The target is the Inovirus-type Gp2 protein from Gammaproteobacteria.

Target sequence: MRYLTNSPYLNIDGQIWEVNTGSNQQYKICPKHMKAVINQLNAMCSYHKRVMVLFFNLSMPTYTENNSEISAFIGAVRSMLAREYSMKRFGYGWVREMEKAKQQHYHVALFLDGKQILYPDRILGLLESLWLAAGGSCLQRVEHCYYRIVDNDFQAQQQAIYRLSYQAKERGKGYRAKQAKDYSTSRLKSRHSSSP

Starting nanobody, numbered sequentially along the chain: QVQLQESGGGLVQPGGSLRLSCAASGYTSGVALMNWVRQAPGEGREWVSGIFWNSGGSYYADSVKGRFTIARDNVKNTLYLLMDSLKSDDTAVYYCARTDFDRDTDDYFAYWGQGTQVTVSS

Structure prediction before any mutation:
């Protein structure tokens, strides 16, 4: 069972976050999905004083029944980050767009060690090459594609989480896909494993 | 359980060629990413090449790009590495490895073969 809310605020483990439910609160957001994504951002912030949140979209050339290509892509990204950036830990969240009239799309956020990466242009090029190799059709660069969070700055976290809440918006209006999962996240544990 | 077996290694002169094979057995349905990784004497492991099983899309470390070709045979569940223009720096034990999508660990190669030795001597 999926709970949805159009409240512009979510209480996640005692912390209130502003989320994008639209100017008239017309969008419904899944709190379970937001909690999963926020926990991954918090886990990265627990290990690193500087975190980059990087956004991009991925397109498939056709509709597919499953998420095999993006799962393989995430595996290749792990290898690439270790090789190109000496980066052993990263977080992520993606959501699948289910509308039949458009090509299958994924909205992706990566949570990266901001000490190991300063600018998005090179990594976006590498990510695009990997996505094409995986069988994807393109990587779409988005406006304001990255956010830097330094020393757990609340304003920076809030800005990133507001942007992330678009990914937790209810999907699949008017068209039902078969049994593909709507979203996935990394499963990093926080450095201090029991924090509220 | 997935089992991987490499073969085709050996001794070769600089400028020579070899073809490595990796036979996969056990449950292999849904294999998404296969790799070659090498380890030279006294060195850490170095990723060489990977292939997306479904698309056939391949990618390479800069050190081997243009000289090595990764390929797969979906019918035989076999991974290949075609090595041309071999150099002494290519001397290593070569492993095939399947990428596991366990995203919370440092070890993303969950299944490894036993390796096959490639020696390039001048």

All structures and binding outcomes here are computed predictions, not measurements.

## Variant 1: S55N

Binder Ser55, in CDR2, hydrogen-bonds to the backbone of target Ala133. What does S55N do?

Predicted binding is weaker, so the starting design remains the parent, the best design so far. Asn55 bonds to the backbones of target Ala133 and Ala134, and binder Leu33 gains contact with target Ala72. These added contacts do not explain the decline.

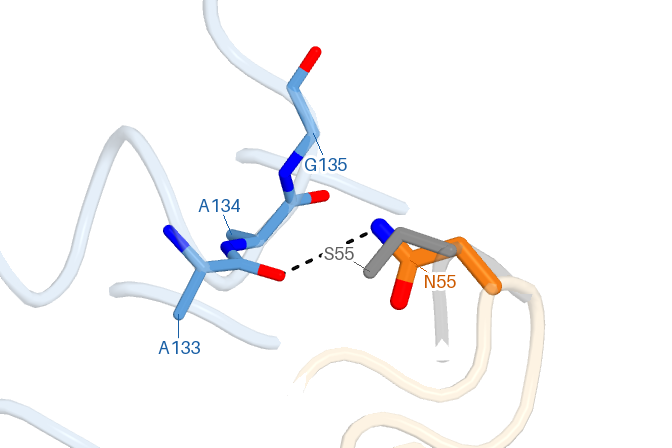
S55N beside target Ala133, Ala134 and Gly135, with the old side chain gray, the new one orange and target residues blue. Dashes in these pictures mark polar contacts in a single prediction; the discussion ignores those that don't recur across predictions.

## Variant 2: F52M

Binder Phe52, in CDR2, lies against the target's helical residues Ala72, Ala76, Ala133 and Ala134. How does F52M fare?

The swap is predicted to impair binding greatly and is dropped. No reliable pose emerges. Flexible methionine probably covers this alanine-rich surface less well than a flat, rigid ring.

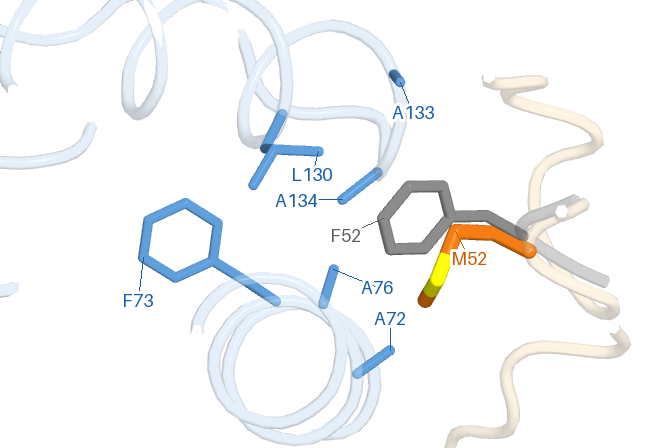
F52M laid onto the parent's pose, near target Ala72, Ala76, Ala133 and Ala134.

## Variant 3: T99V+D106E

In the binder's CDR3, Thr99 grazes target Gly75, and Asp106 has no consistent partner. What follows from T99V+D106E?

Predicted binding is much stronger, and this variant becomes the parent. Val99 makes no lasting target contact, but Glu106 packs against target Lys181, forms a salt bridge with it and hydrogen-bonds to target Ser184. The pose shifts: binder Phe52 gains target Leu130, and binder Tyr108 leaves target Arg78 and bonds to the backbone of target Ser71. Glutamate's longer reach may anchor the loop, though this pair alone cannot divide the credit.

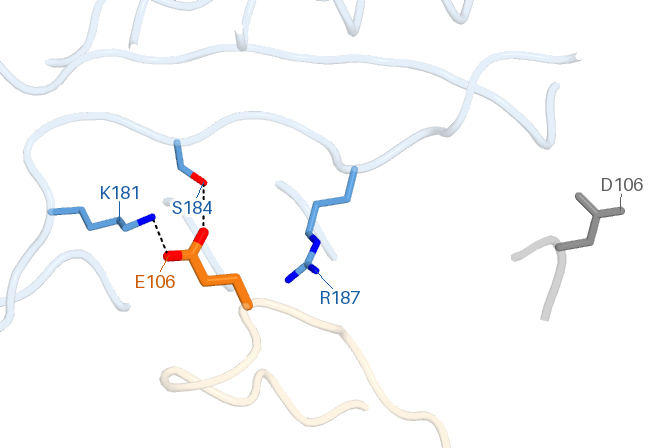
D106E with target Lys181, Ser184 and Arg187, the old binder laid onto the new pose.

## Variant 4: L33F+T105E

Binder Leu33, in CDR1, rests on target Gly75 and Ala76, while binder Thr105, in CDR3, makes a backbone hydrogen bond to target Arg187. What is the effect of L33F+T105E?

The parent stays, since predicted binding is much weaker. The variant has no dependable placement. Phenylalanine may be too bulky so close to the helix, but the added charge could also be responsible.

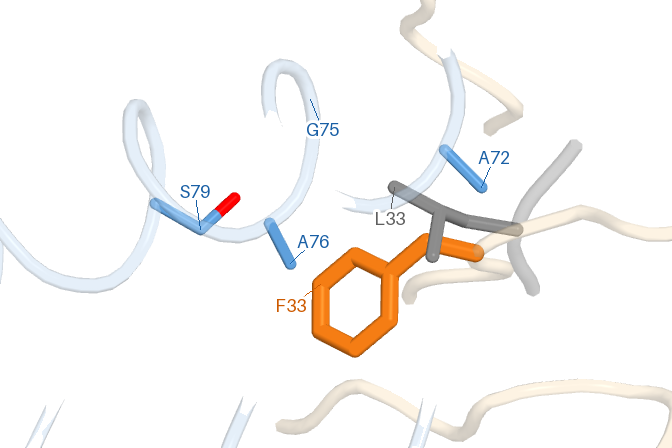
L33F near target Ala72, Gly75, Ala76 and Ser79.

## Variant 5: F52G+Y108G

Binder Phe52 now covers target Ala72, Phe73, Ala76, Leu130, Ala133 and Ala134. Binder Tyr108 bonds to target Ser71 and lies along Ser71, Ile74 and Gly75. How does F52G+Y108G compare?

It is predicted to impair binding severely and is discarded. Neither glycine keeps a stable target contact, and the binder sits differently. Removing both rings probably strips away much of the nonpolar packing that sets the pose.

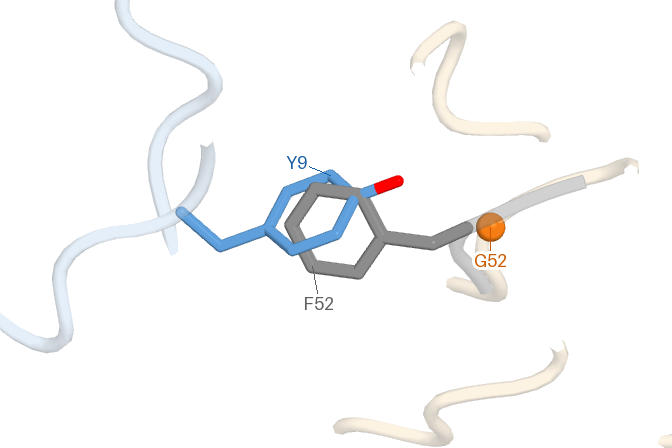
F52G with target Tyr9, the old binder laid onto the new pose.

## Variant 6: N54S+G57A

In CDR2, binder Asn54 brushes target Ser68, and binder Gly57 just reaches target Ala133. What happens with N54S+G57A?

Predicted binding is far weaker, and neither swap is kept. There is no trustworthy pose, and the faint original contacts explain little. The loop may need a backbone shape that glycine allows, although the serine's effect cannot be separated out.

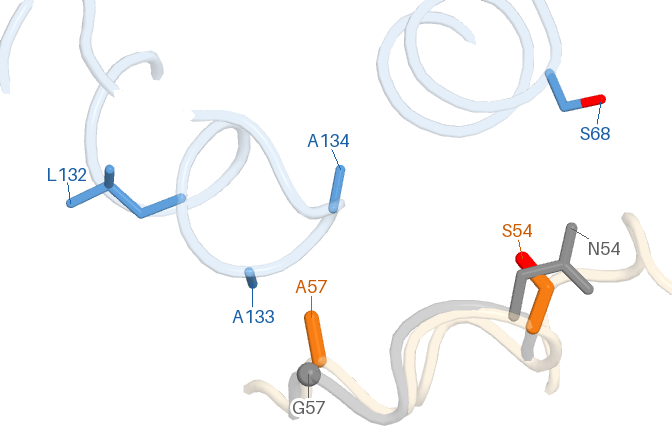
N54S+G57A laid onto the parent's pose, with target Ser68, Leu132, Ala133 and Ala134.

## Variant 7: A32L+G57K

Binder Ala32, in CDR1, sits against target Ala72, and binder Gly57 skims target Ala133. Where does A32L+G57K lead?

It leads to much weaker predicted binding, leaving the parent in place. The complex has no convincing arrangement. Both swaps enlarge small residues near the target's helices, so crowding at either site is plausible.

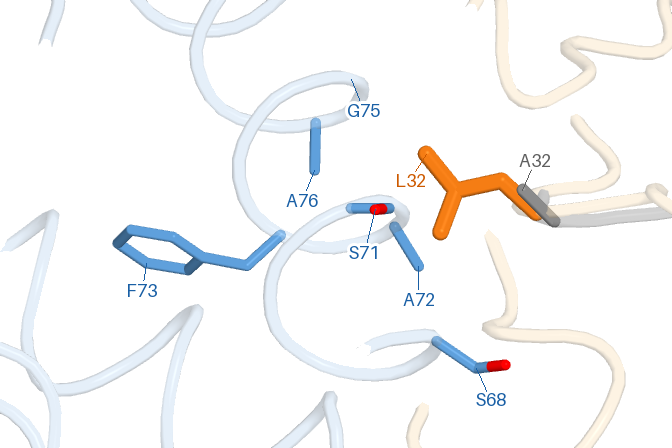
A32L laid onto the parent's pose, near target Ser71, Ala72 and Phe73.

## Variant 8: E106D

Binder Glu106 packs and pairs its charge with target Lys181, and hydrogen-bonds to target Ser184. What does E106D do while binder Val99 stays in place?

This reversal is predicted to impair binding, so glutamate stays. Asp106 makes the same kinds of contact with the same partners, which leaves the difference unexplained, though glutamate's extra methylene may allow better geometry. Because only one residue changes, the result gives D106E some of the credit for variant 3.

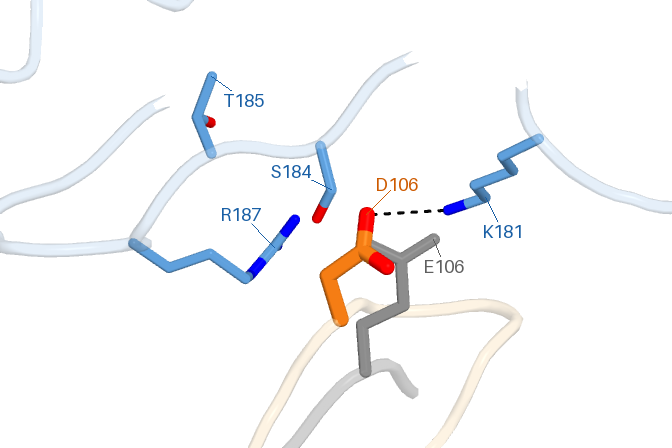
E106D beside target Lys181, Ser184, Thr185 and Arg187.

## Variant 9: F52R+F101T

Binder Phe52 spans the nonpolar patch around target Ala72 and Ala133, and binder Phe101, in CDR3, leans on target Ser71. How does F52R+F101T turn out?

Predicted binding is much weaker, and the pair is set aside. No pose can be assigned with confidence. Burying arginine's charge among alanines is probably costly, and losing the ring at binder position 101 may add to the cost.

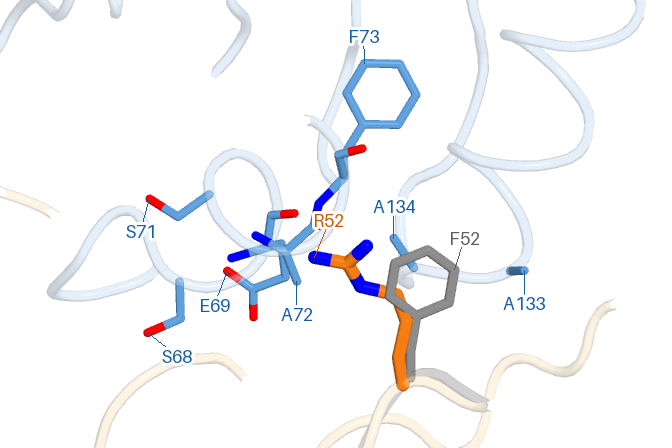
F52R laid onto the parent's pose, with target Glu69, Ala72, Phe73, Ala133 and Ala134.

## Variant 10: F52L

The target patch under binder Phe52 consists of alanines, Phe73 and Leu130. What comes of the nonpolar swap F52L?

Leucine is predicted to impair binding greatly, so Phe52 is retained. As with methionine, no reliable pose results. Hydrophobicity alone seems insufficient here, and the ring's breadth and flatness probably matter.

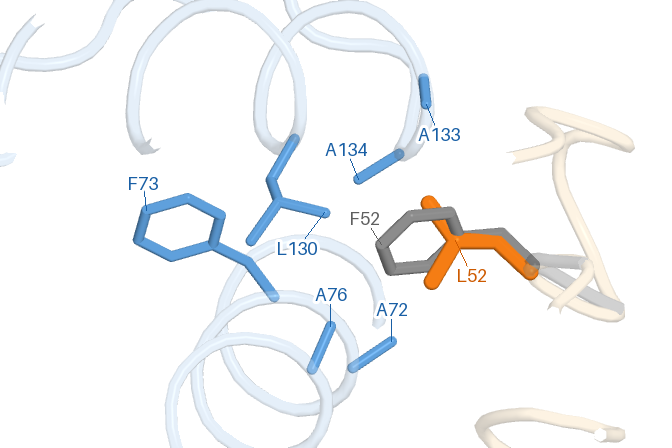
F52L laid onto the parent's pose, among target Ala72, Phe73, Ala76, Leu130, Ala133 and Ala134.

## Variant 11: S58N+Y108N

Binder Ser58, in CDR2, lightly touches target Ala133. Binder Tyr108 covers target Ser71, Ile74 and Gly75 and bonds to the Ser71 backbone. What does S58N+Y108N bring?

With predicted binding far weaker, the parent stands. Asn58 finds no regular partner, and Asn108 only grazes target Ser71. Binder Phe52 also loses target Leu130, and binder Glu106 loses its salt bridge to target Lys181. Removing the tyrosine ring may loosen the wider interface, though neither swap is tested alone.

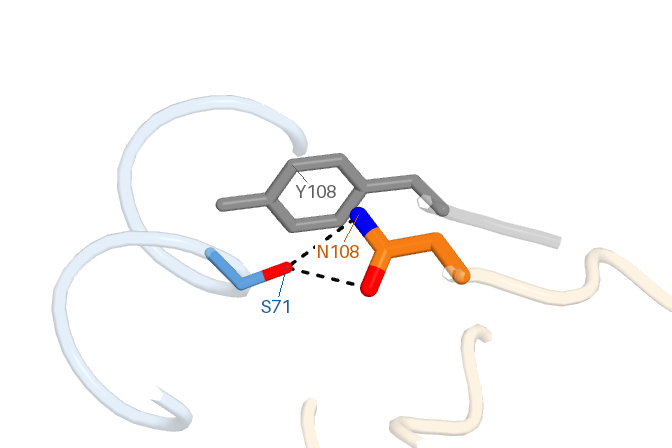
Y108N with target Ser71, the old binder laid onto the new pose.

## Variant 12: R103E+D107E

In CDR3, binder Arg103 brushes target Gln179 and Ala180, while binder Asp107 has marginal contact with target Arg187. What is the result of R103E+D107E?

The pair is predicted to improve binding and is carried forward as the parent. Glu103 makes a backbone hydrogen bond to target Lys181, and Glu107 has no persistent target contact. Binder Glu106 gains a salt bridge to target Arg187. A more acidic loop probably suits this basic stretch of the target, although each swap's share is unknown.

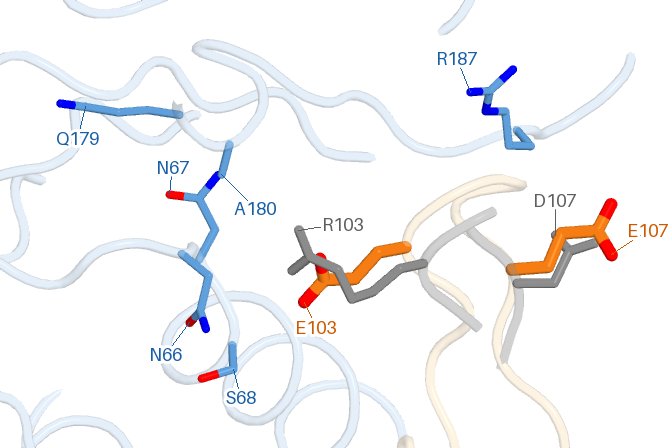
R103E+D107E with target Asn66, Ser68, Gln179, Ala180 and Arg187.

## Variant 13: N54Y+G57R

Binder Asn54 and Gly57 still make only glancing contact with target Ser68 and Ala133, respectively. How does N54Y+G57R fare?

Predicted binding is much weaker, and the variant is dropped. Its placement on the target is unresolved. Either large side chain could crowd the edge of the interface, or losing glycine could distort CDR2.

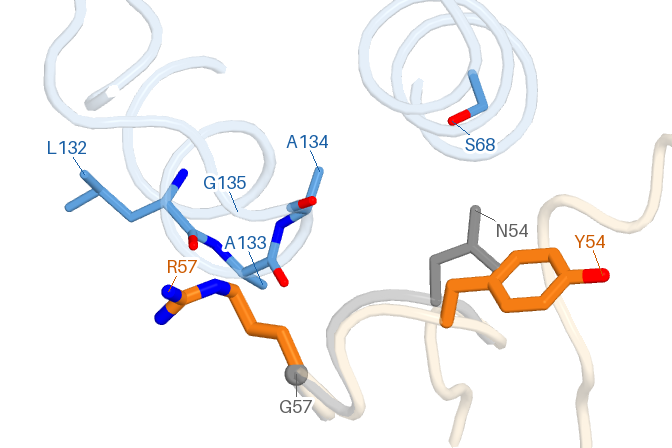
N54Y+G57R laid onto the parent's pose, near target Ser68, Leu132, Ala133 and Ala134.

## Variant 14: N54K

Binder Asn54 sits just within reach of target Ser68. What does N54K do?

Predicted binding is stronger, making this the new parent. Lys54 hydrogen-bonds to target Ser68, and both packs against target Glu69 and forms a salt bridge with it. A long, flexible, positive side chain appears to reach an acidic partner that asparagine leaves unused.

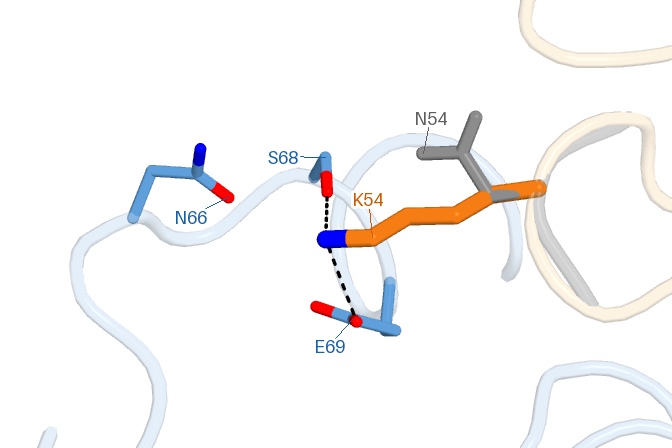
N54K beside target Asn66, Ser68 and Glu69.

## Variant 15: L33R+G57L

Binder Leu33 lies over target Gly75 and Ala76, and binder Gly57 grazes target Ala133. What follows from L33R+G57L?

Together the swaps are predicted to impair binding severely, so the parent is unchanged. No credible pose appears. Arginine would bring a charge onto a nonpolar stretch of helix, and leucine may not fit where glycine does. Either could account for the loss.

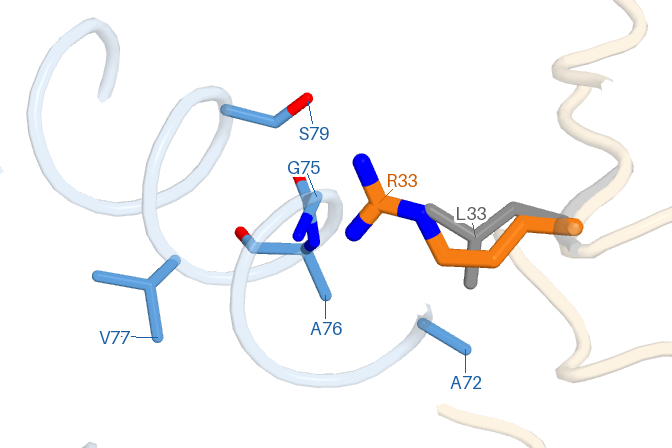
L33R laid onto the parent's pose, near target Ala72, Gly75, Ala76 and Ser79.

## Variant 16: F101S

Binder Phe101 rests against target Ser71. How does F101S compare with the parent?

Its predicted binding is far weaker, and phenylalanine stays. Ser101 hardly reaches target Ser71, while binder Glu106 loses its packing against target Lys181 and its salt bridges to Lys181 and Arg187. The ring probably helps hold CDR3 in shape, a larger role than its modest target contact suggests.

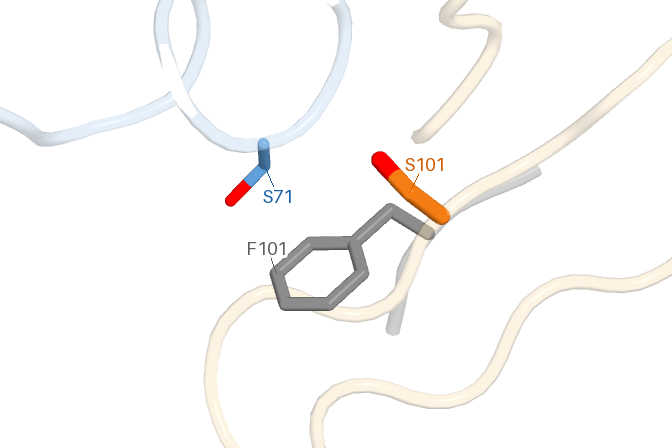
F101S beside target Ser71.

## Variant 17: F101W+Y108D

Binder Phe101 and Tyr108 both meet target Ser71, and the tyrosine also covers target Ile74 and Gly75. What happens with F101W+Y108D?

The pair is predicted to impair binding greatly and is not kept. In a shifted pose, Trp101 contacts target Ile74, Arg78 and Tyr92, and Asp108 forms a salt bridge with target Arg78. However, binder Leu33 loses target Gly75, and binder Glu106 loses its packing and salt bridge with target Lys181. The new contacts apparently fail to repay those they displace.

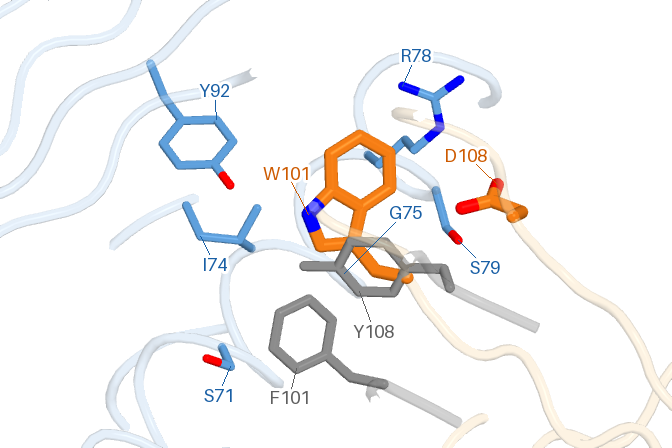
F101W+Y108D with target Ser71, Ile74, Arg78 and Tyr92, the old binder laid onto the new pose.

## What the predictions favor

The best design is variant 14, which carries N54K+T99V+R103E+D106E+D107E and has much stronger predicted binding than the start.

Its sequence: QVQLQESGGGLVQPGGSLRLSCAASGYTSGVALMNWVRQAPGEGREWVSGIFWKSGGSYYADSVKGRFTIARDNVKNTLYLLMDSLKSDDTAVYYCARVDFDEDTEEYFAYWGQGTQVTVSS

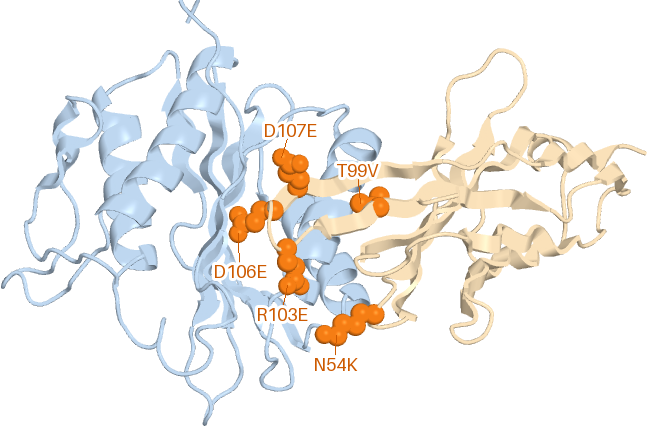
The whole final complex, with the target pale blue, the binder pale orange and side chains that differ from the start as orange spheres.

The predictions favor a binder that covers the target's helices with rings and other nonpolar side chains. Binder Phe52 is central, spanning the patch around target Ala72, Ala76, Leu130 and Ala133, while binder Phe101 and Tyr108 lie by target Ser71. The binder's small Ala32 and aliphatic Leu33 add packing, and its Ser55 bonds to the target backbone. Binder Trp47 and Tyr59 meet target Arg83 and Leu130, respectively, but no swap tests them.

Around this core, long side chains of complementary charge are favored: binder Lys54 for target Glu69, and binder Glu106, within an acidic CDR3, for target Lys181 and Arg187.

Single swaps argue against methionine or leucine at binder position 52, asparagine at 55, serine at 101 and aspartate at 106. Replacing binder Ala32, Leu33, Gly57 or Tyr108 also looks unfavorable, though that evidence comes only from paired swaps. The predictions likewise disfavor gaining new contacts at the expense of the existing helix packing and the salt bridges of binder Glu106.